The target is a DUF424 family protein from Candidatus Diapherotrites: MLYCKMHNLQNTFILACCDKELIGKTLKDDQREVFIDENFYKGKLIDEPKLAGLLKEAESINLFGKKSVGVAIEKGFISATDIITIDGIEHAIIMKV

The starting binder is a nanobody, numbered sequentially: QVQLVESGGGSVQPGGSLRLSCVVSGYYSSLQTMGWFRQVPGKGLEWVSGILRLNNLRYYADSVKGRFTISQDNAKNTVYLQMNSLKPEDTAMYYCAAARRNHHDFTNMDYWGKGTQVTVSS

Computed backbone of the complex, before any changes:
Amino acid sequence: MLYCKMHNLQNTFILACCDKELIGKTLKDDQREVFIDENFYKGKLIDEPKLAGLLKEAESINLFGKKSVGVAIEKGFISATDIITIDGIEHAIIMKV
Amino acid sequence: QVQLVESGGGSVQPGGSLRLSCVVSGYYSSLQTMGWFRQVPGKGLEWVSGILRLNNLRYYADSVKGRFTISQDNAKNTVYLQMNSLKPEDTAMYYCAAARRNHHDFTNMDYWGKGTQVTVSS
Repeated sequence: MLYCKMHNLQNTFILACCDKELIGKTLKDDQREVFIDENFYKGKLIDEPKLAGLLKEAESINLFGKKSVGVAIEKGFISATDIITIDGIEHAIIMKV
Repeated sequence: QVQLVESGGGSVQPGGSLRLSCVVSGYYSSLQTMGWFRQVPGKGLEWVSGILRLNNLRYYADSVKGRFTISQDNAKNTVYLQMNSLKPEDTAMYYCAAARRNHHDFTNMDYWGKGTQVTVSS
């Protein structure tokens, strides 16, 4: 299960999605840090097939976690080279044109 | 339309601290990546730190990790670089930069400030 929230910022649709268990965690390694903020990521609770559909609609996509990033890889939106790992957790950003 | 104005540079002794500010005019949520770069005369441009504004993911070069902190205040359209434990090798012109797109690297910045000088010497 995944949390997924659609943002509309000045006519740009931004999809923020993370694996359910990541909400409220701080991820930090030697080079990077992030707090998985519920205000940005915690929208509706969805499954992986639903995320696959939403990935087609958004102009900017922000994914945290193995399940969330895995959907984008499986559906051909990104490759493994587009992924960074922070504190053992996968993160990807997809920007369509 | 978009302008970046740096401030907060100056002279400080080794071990000291400075806070740089980058104020953005014409800034919208469409500026998704902000970063700090520096240049020593006669050397190339070096990336220092960056932030993805929407999810607040912060990045640091190895040379500054643990000493520098990037942050943002969206109410003031401002990005900061807190520089602690400064060393003579941190002496450089510091530039703020911004991009409309999110990237995990900082190689294609769209807008640049004019820079603010930081000098670390006894």

All structures and outcomes here are computed predictions, not measurements.

## Candidate 1

How does predicted affinity respond to S to T at position 29, L to R at 52, L to T at 54 and R to K at 101? In the starting binder, S29 grazes target Q10, L52 grazes target H91 and I93, and L54 rests against target I14 and F40. Binder R101 meets target M95 and hydrogen-bonds to target V97's backbone.

Predicted affinity falls sharply, so the starting design remains the parent sequence. No reliable complex emerges, though a bulky charge at 52 or lost hydrophobic surface at 54 could be responsible.

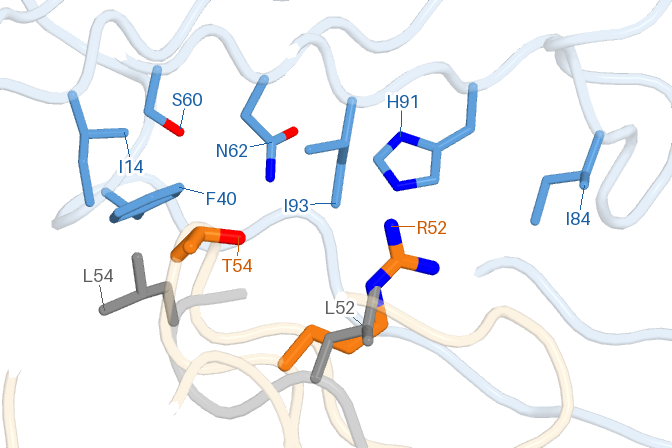
L to T at 54 and L to R at 52 (old side chains gray, new orange), with target I14, F40, H91 and I93 in blue. In every panel, a dashed line is a polar contact in that particular model; the discussion ignores those that don't recur across predictions.

## Candidate 2

Is predicted binding preserved, improved or reduced following L to E at position 52, R to K at 58, R to Y at 101 and N to E at 102? Binder L52 skims target H91 and I93, while R58 pairs backbones and forms a salt bridge with target E33. Binder R101 contacts target M95 and V97, and N102 meets target I93.

Predicted binding improves, and this becomes the parent sequence. Binder E52 and E102 hydrogen-bond to target H91 and N62 respectively, and both lie against I93. Binder Y101 still meets target M95, L54 gains target L9, and L57 gains target H91. These gains may outweigh the losses, which include the salt bridge at 58 and binder N55's bond to target H91.

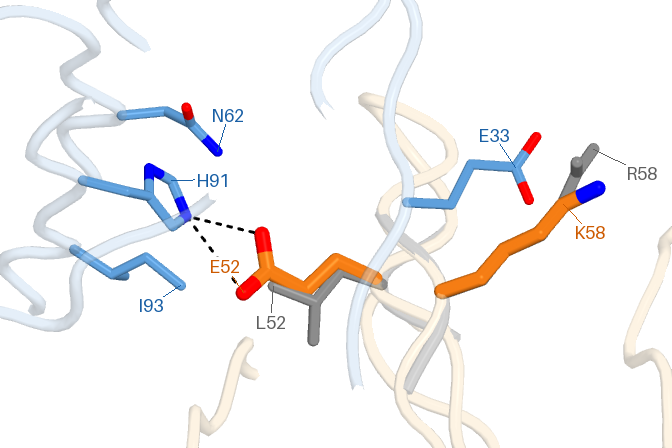
R to K at 58 and L to E at 52, with target E33, H91 and I93.

## Candidate 3

Does a candidate with Q to L at position 32 and E to Q at 102 retain less predicted affinity than the parent sequence? Binder Q32 brushes target T12, I14 and S60, while E102 bonds to target N62 and touches I93.

No, it is predicted to hold more, and both replacements carry forward. Binder Q102 adds a hydrogen bond to target S60, whereas L32 only grazes target L9 and I14. An amide both donates and accepts hydrogen bonds, which may suit this polar patch, though neither replacement is tested alone.

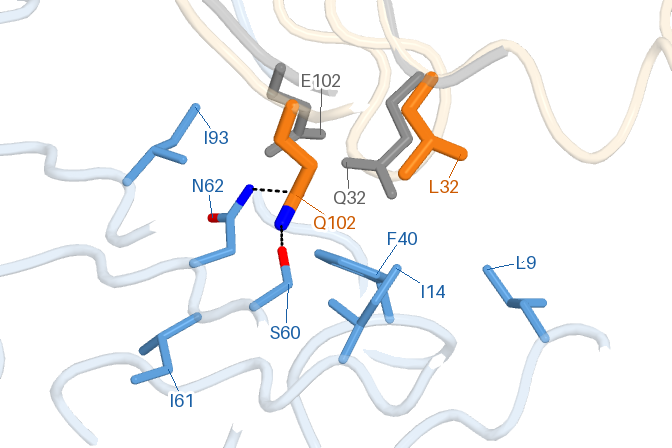
E to Q at 102 and Q to L at 32, with target I14, S60 and N62.

## Candidate 4

If we swap in E to L at position 52, R to T at 53, N to D at 55 and Q to A at 102, does the binder hold on differently? Binder R53 has no steady partner, but E52 hydrogen-bonds to target H91, N55 to target Y41, and Q102 to target S60 and N62.

Yes, its predicted hold weakens greatly, and the parent sequence stays. Its placement is uncertain, but leucine and alanine side chains cannot hydrogen-bond, a plausible cost.

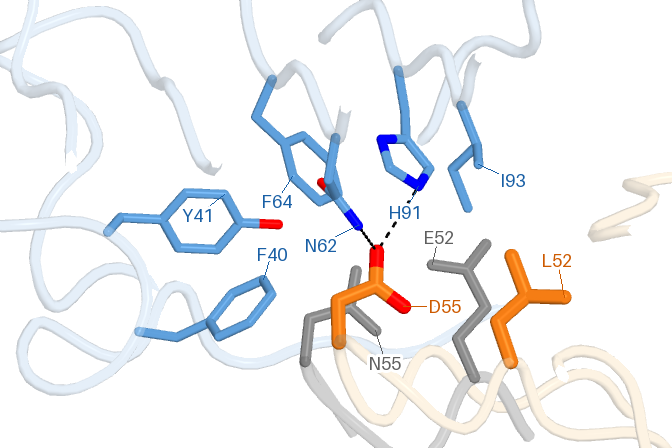
N to D at 55 and E to L at 52, with target Y41 and H91.

## Candidate 5

What do S to D at position 29 and L to Y at 54 do to affinity? Binder S29 skims target Q10, and L54 nestles against target L9 and F40.

Predicted affinity decreases, so neither is kept. Both new residues keep the same partners, and binder L32 settles against target I14. The contacts do not explain the decline.

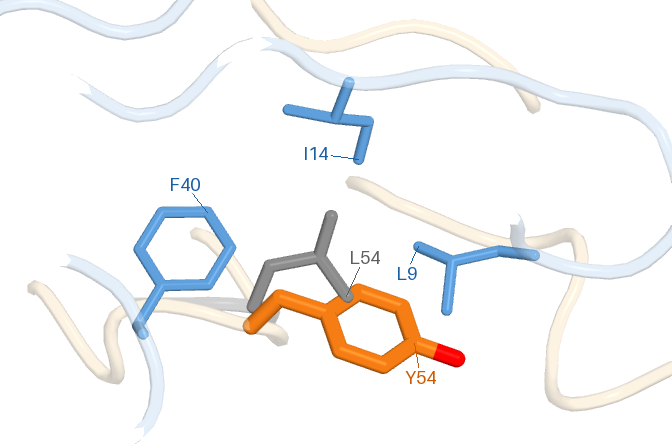
L to Y at 54, with target L9, I14 and F40.

## Candidate 6

Is binding preserved, improved or reduced after N to D at position 55 and Q to S at 102? Binder N55 lies against target F40 and Y41, bonding to the latter, and Q102 bonds to target S60 and N62.

Modelled binding is greatly reduced, and the parent sequence stands. Binder D55 trades target Y41 for bonds to N62 and H91, while S102 keeps only target I93. Binder H104 gains packing, but L57 loses target H91. Serine may be too short for the polar patch, and a charge may sit poorly beside the aromatic rings.

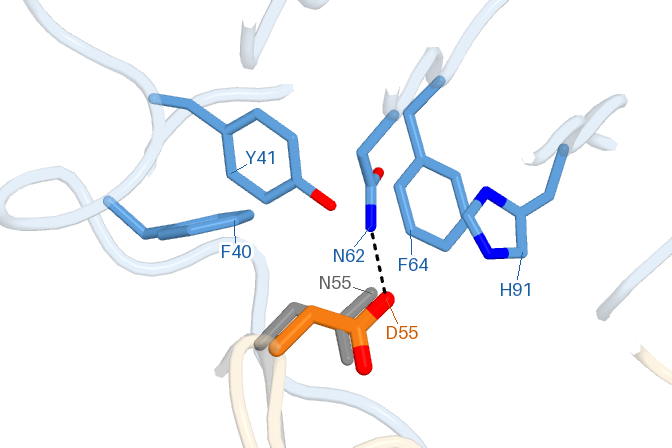
N to D at 55, with target F40, Y41, N62 and H91.

## Candidate 7

Do S to H at position 29 and E to Y at 52 leave less affinity than the parent sequence has? Binder S29 brushes target Q10, while E52 bonds to target H91 and touches I93.

Yes, far less is predicted, and both are dropped. Binder H29 presses against target Q10 and Y52 against target I93, but the H91 bond disappears. Binder L57 also loses target H91, and Q102 its bond to target S60, suggesting that the large ring disturbs its neighbours.

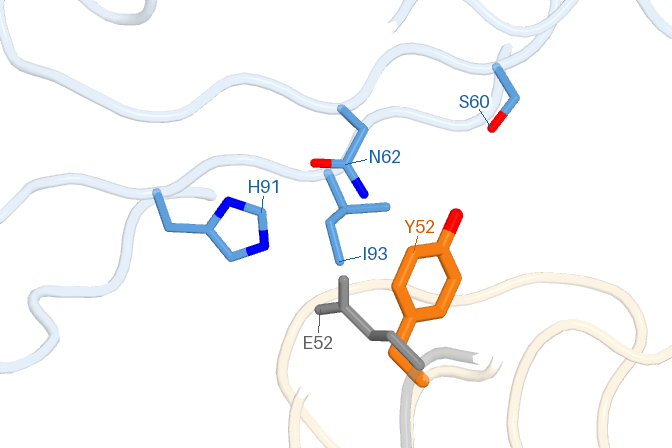
E to Y at 52, with target S60, H91 and I93.

## Candidate 8

Does the grip change with L to F at position 57, K to Q at 58, Y to D at 59 and H to M at 104? Binder L57 sits against target V34, I86 and H91, and K58 pairs backbones with target E33. Binder Y59 covers target R32 and I84, and H104 also meets target I84.

Yes, the predicted grip is much weaker, and the candidate is discarded. Without a dependable structure, crowding at 57 and lost aromatic packing at 59 are only possibilities.

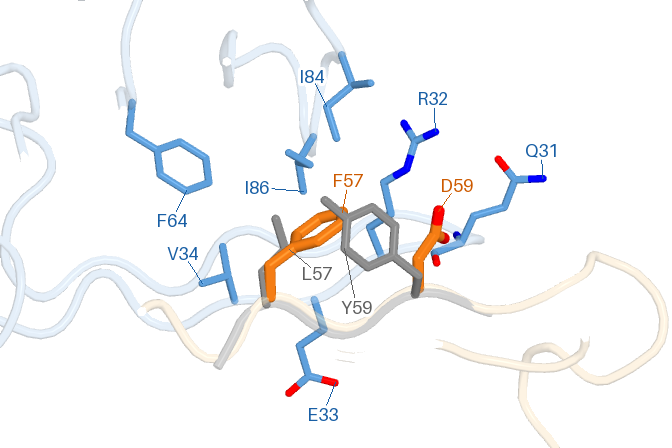
L to F at 57 and Y to D at 59, laid onto the parent sequence's pose, with target R32, V34, I84 and I86.

## Candidate 9

How is affinity affected by L to E at position 32 and E to S at 52? Binder L32 lightly touches target L9 and I14, while E52 bonds to target H91 and meets I93.

Computed affinity drops steeply, leaving the parent sequence in place. Binder E32 grazes target I14, and S52 has no lasting contact. Binder H104 gains target I93, but L57 loses target H91 and Y59 loses target I84. Serine probably cannot span the gap that glutamate bridges.

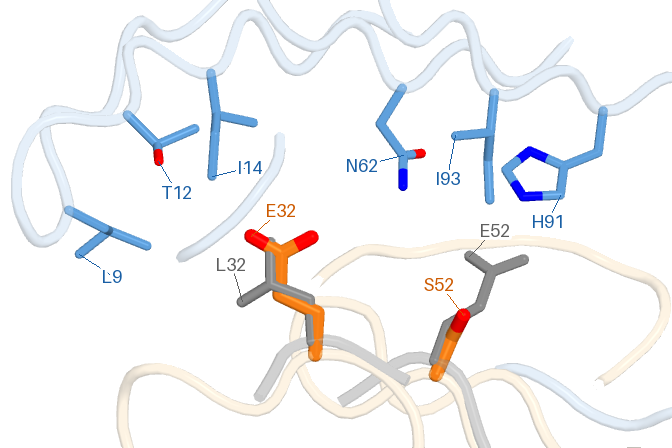
E to S at 52 and L to E at 32, with target I14, H91 and I93.

## Candidate 10

Do N to V at position 56 and K to I at 58 preserve, improve or reduce binding? Binder N56 skims target E33 and V34, and K58 pairs backbones with target E33.

They greatly reduce predicted binding and are not kept. Those contacts survive, and only binder E52's packing against target I93 is lost, which hardly explains so large a fall. Losing a positive charge near target E33 might contribute.

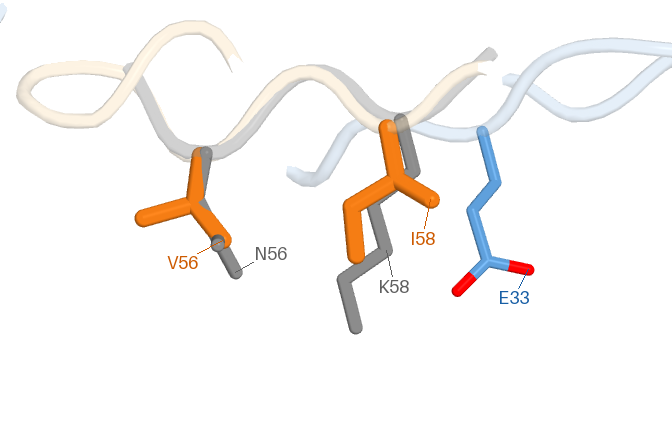
K to I at 58 and N to V at 56, with target E33.

## Candidate 11

Is less affinity retained with L to F at position 32, Y to P at 59, Y to V at 101 and H to N at 104? Binder L32 grazes target L9 and I14, Y59 meets target R32 and I84, Y101 meets target M95, and H104 meets target I84.

Yes, predicted affinity is far lower, so the parent sequence continues. The binder cannot be placed reliably. Three aromatic rings are removed, and proline may distort the backbone pairing on either side of 59.

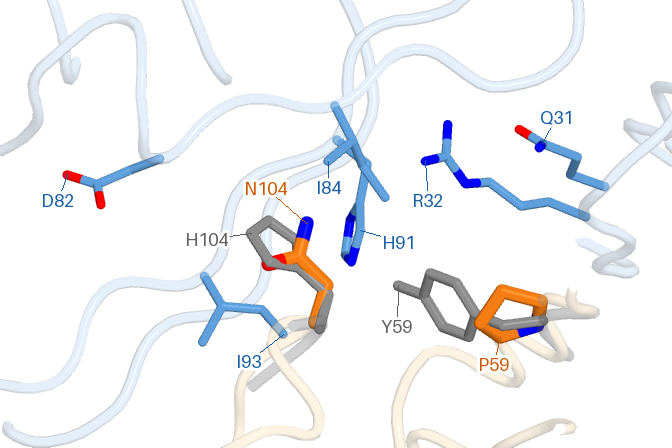
H to N at 104 and Y to P at 59, laid onto the parent sequence's pose, with target R32 and I84.

## Candidate 12

With L to E at position 57 and Q to K at 102, does the binder hold on differently? Binder L57 lies against target V34, I86 and H91, and Q102 bonds to target S60 and N62.

Yes, it is expected to lose much of its hold, and neither replacement stays. No trustworthy arrangement emerges, but burying glutamate against valine and isoleucine would probably be costly, and lysine's charged tip cannot accept hydrogen bonds.

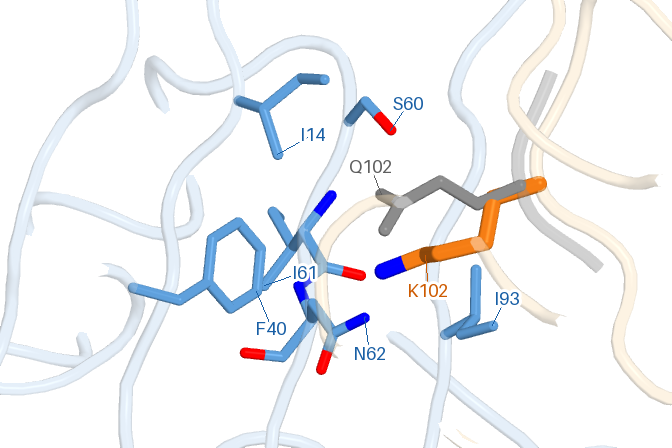
Q to K at 102, laid onto the parent sequence's pose, with target S60, N62 and I93.

## Candidate 13

What effect do L to Y at position 54 and Q to R at 102 have on affinity? Binder L54 contacts target L9 and F40, while Q102 engages target S60, N62 and I93.

Predicted affinity decreases, and the parent sequence remains. Binder Y54 adds target I14, while S29 and L32 settle against target Q10 and M95 respectively. Binder R102 finds no stable partner, so arginine may fit this patch poorly, although Y54 also appears in unfavored candidate 5.

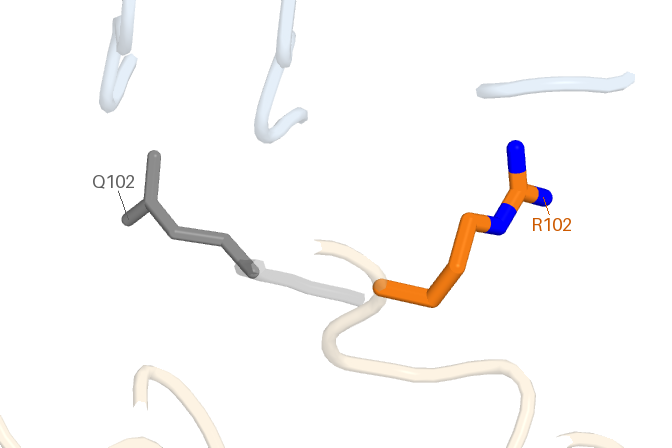
Q to R at 102, with the old binder laid onto the new pose and no target residue near enough to draw.

## Candidate 14

Is binding preserved, improved or reduced by N to T at position 55 and Y to V at 59? Binder N55 touches target F40 and bonds to Y41, while Y59 spans target R32 and I84.

Predicted binding is sharply reduced, and both are set aside. Binder T55 keeps only target F40, V59 keeps only target R32, and L57 loses target H91. The shorter, branched side chains probably lack the necessary reach.

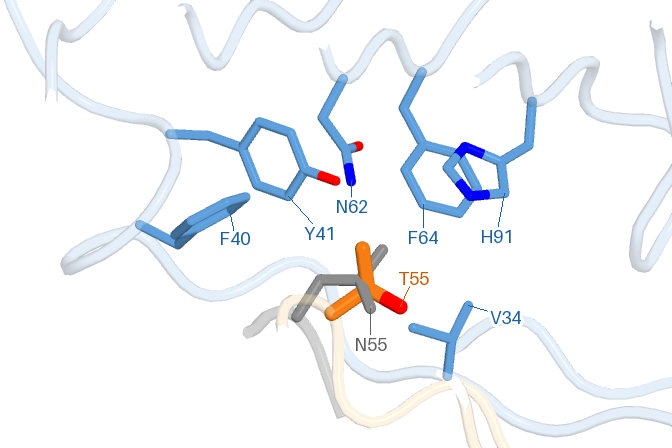
N to T at 55, with target F40, Y41 and H91.

## Candidate 15

Does the binder retain less affinity with S to T at position 29, N to F at 55, Y to N at 59 and H to F at 104? Binder S29 brushes target Q10, N55 bonds to target Y41, and Y59 and H104 share target I84.

Yes, modelled affinity is much lower, and the parent sequence is unchanged. The new contacts are uncertain, but phenylalanine at 55 cannot supply the hydrogen bond and may crowd the target's rings.

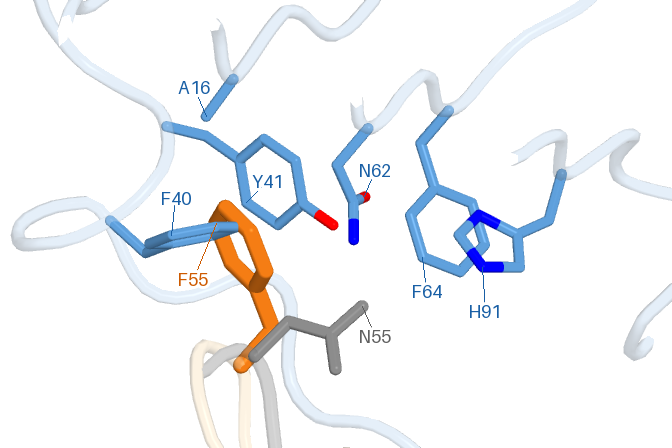
N to F at 55, laid onto the parent sequence's pose, with target F40 and Y41.

## Candidate 16

If we introduce N to Y at position 55, K to D at 58, Y to Q at 59 and Y to I at 101, does the hold change? Binder N55 meets target F40 and Y41, K58 pairs with target E33, Y59 covers target R32 and I84, and Y101 touches target M95.

Yes, the predicted hold loosens greatly, and nothing carries forward. No convincing complex is found. Crowding at 55 and repulsion between binder D58 and target E33 are plausible causes.

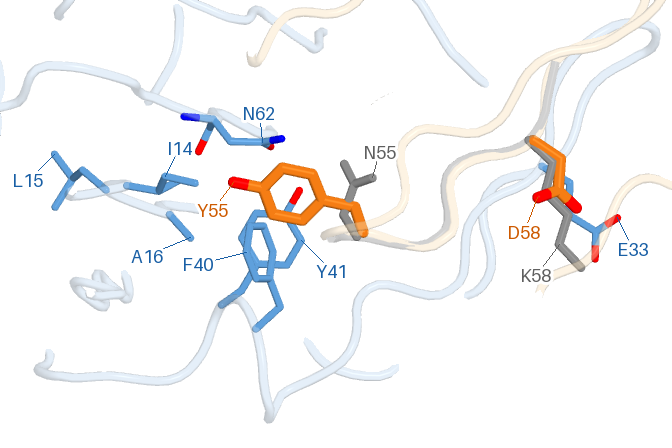
N to Y at 55 and K to D at 58, laid onto the parent sequence's pose, with target E33, F40 and Y41.

## Candidate 17

What happens to affinity with E to M at position 52, N to L at 56, K to M at 58 and Q to D at 102? Binder E52 bonds to target H91, N56 grazes target E33 and V34, K58 pairs with target E33, and Q102 bonds to target S60 and N62.

Predicted affinity falls heavily, so the parent sequence stays. Contacts at 56 and 58 persist, but binder M52 has no steady partner and D102 keeps only target I93. The missing hydrogen bonds are a likely cause.

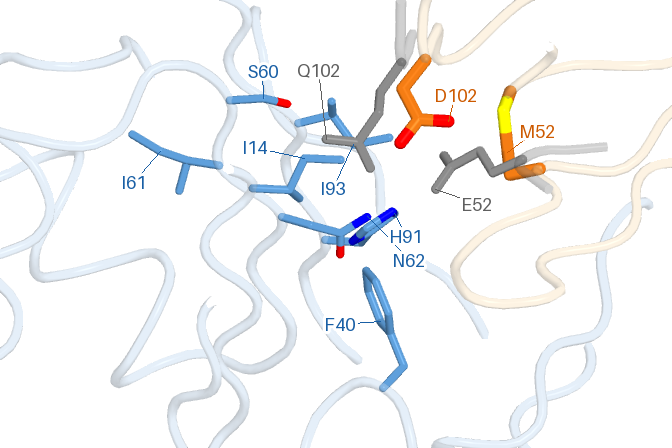
Q to D at 102 and E to M at 52, with target S60, N62 and H91.

## Candidate 18

Is binding preserved, improved or reduced following A to L at position 99 and H to S at 103? Binder A99 makes no consistent contact, and H103 only skims target I93.

Predicted binding improves, and both replacements are kept. Neither gains a contact itself, but binder H104 now hydrogen-bonds to target D82's backbone and rests against target I93. The pair may act indirectly by reshaping their loop, CDR3.

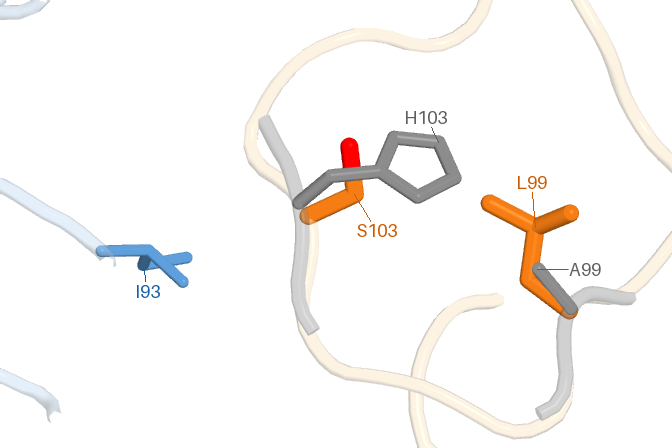
H to S at 103 and A to L at 99, with target I93.

## What the predictions favor

Candidate 18 is the best overall, with predicted binding far better than at the start: QVQLVESGGGSVQPGGSLRLSCVVSGYYSSLLTMGWFRQVPGKGLEWVSGIERLNNLKYYADSVKGRFTISQDNAKNTVYLQMNSLKPEDTAMYYCAALRYQSHDFTNMDYWGKGTQVTVSS

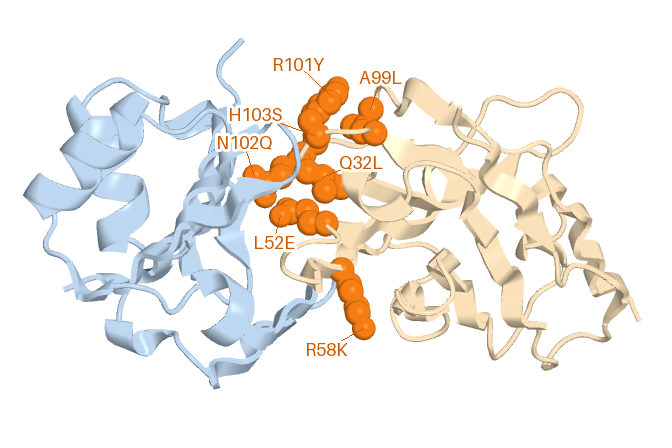
The final complex, with the target pale blue, the binder pale orange and side chains that differ from the start as orange spheres.

The predictions favor an interface carried by the binder's CDR2 and CDR3 loops, with polar side chains of suitable reach. Binder E52 bonds to target N62 and H91, N55 to target Y41, and Q102 to target S60 and N62.

Around these, they favor leucines on hydrophobic patches: binder L54 against target L9, I14 and F40, and binder L57 against target V34, F64, I86 and H91. Rings add further packing, with binder Y59 on target R32 and I84, Y101 on target M95, and H104 on target I84 and I93. Binder K58 and Y60 pair backbones with target E33 and Q31, while framework D62 bonds to target Q31 and K65 forms a salt bridge with target D30.

The predictions disfavor giving up the hydrogen bonds at binder positions 52, 55 and 102, replacing either leucine, shrinking Y59 or removing the positive charge at 58. Because the replacements come in groups, each of these preferences remains an inference.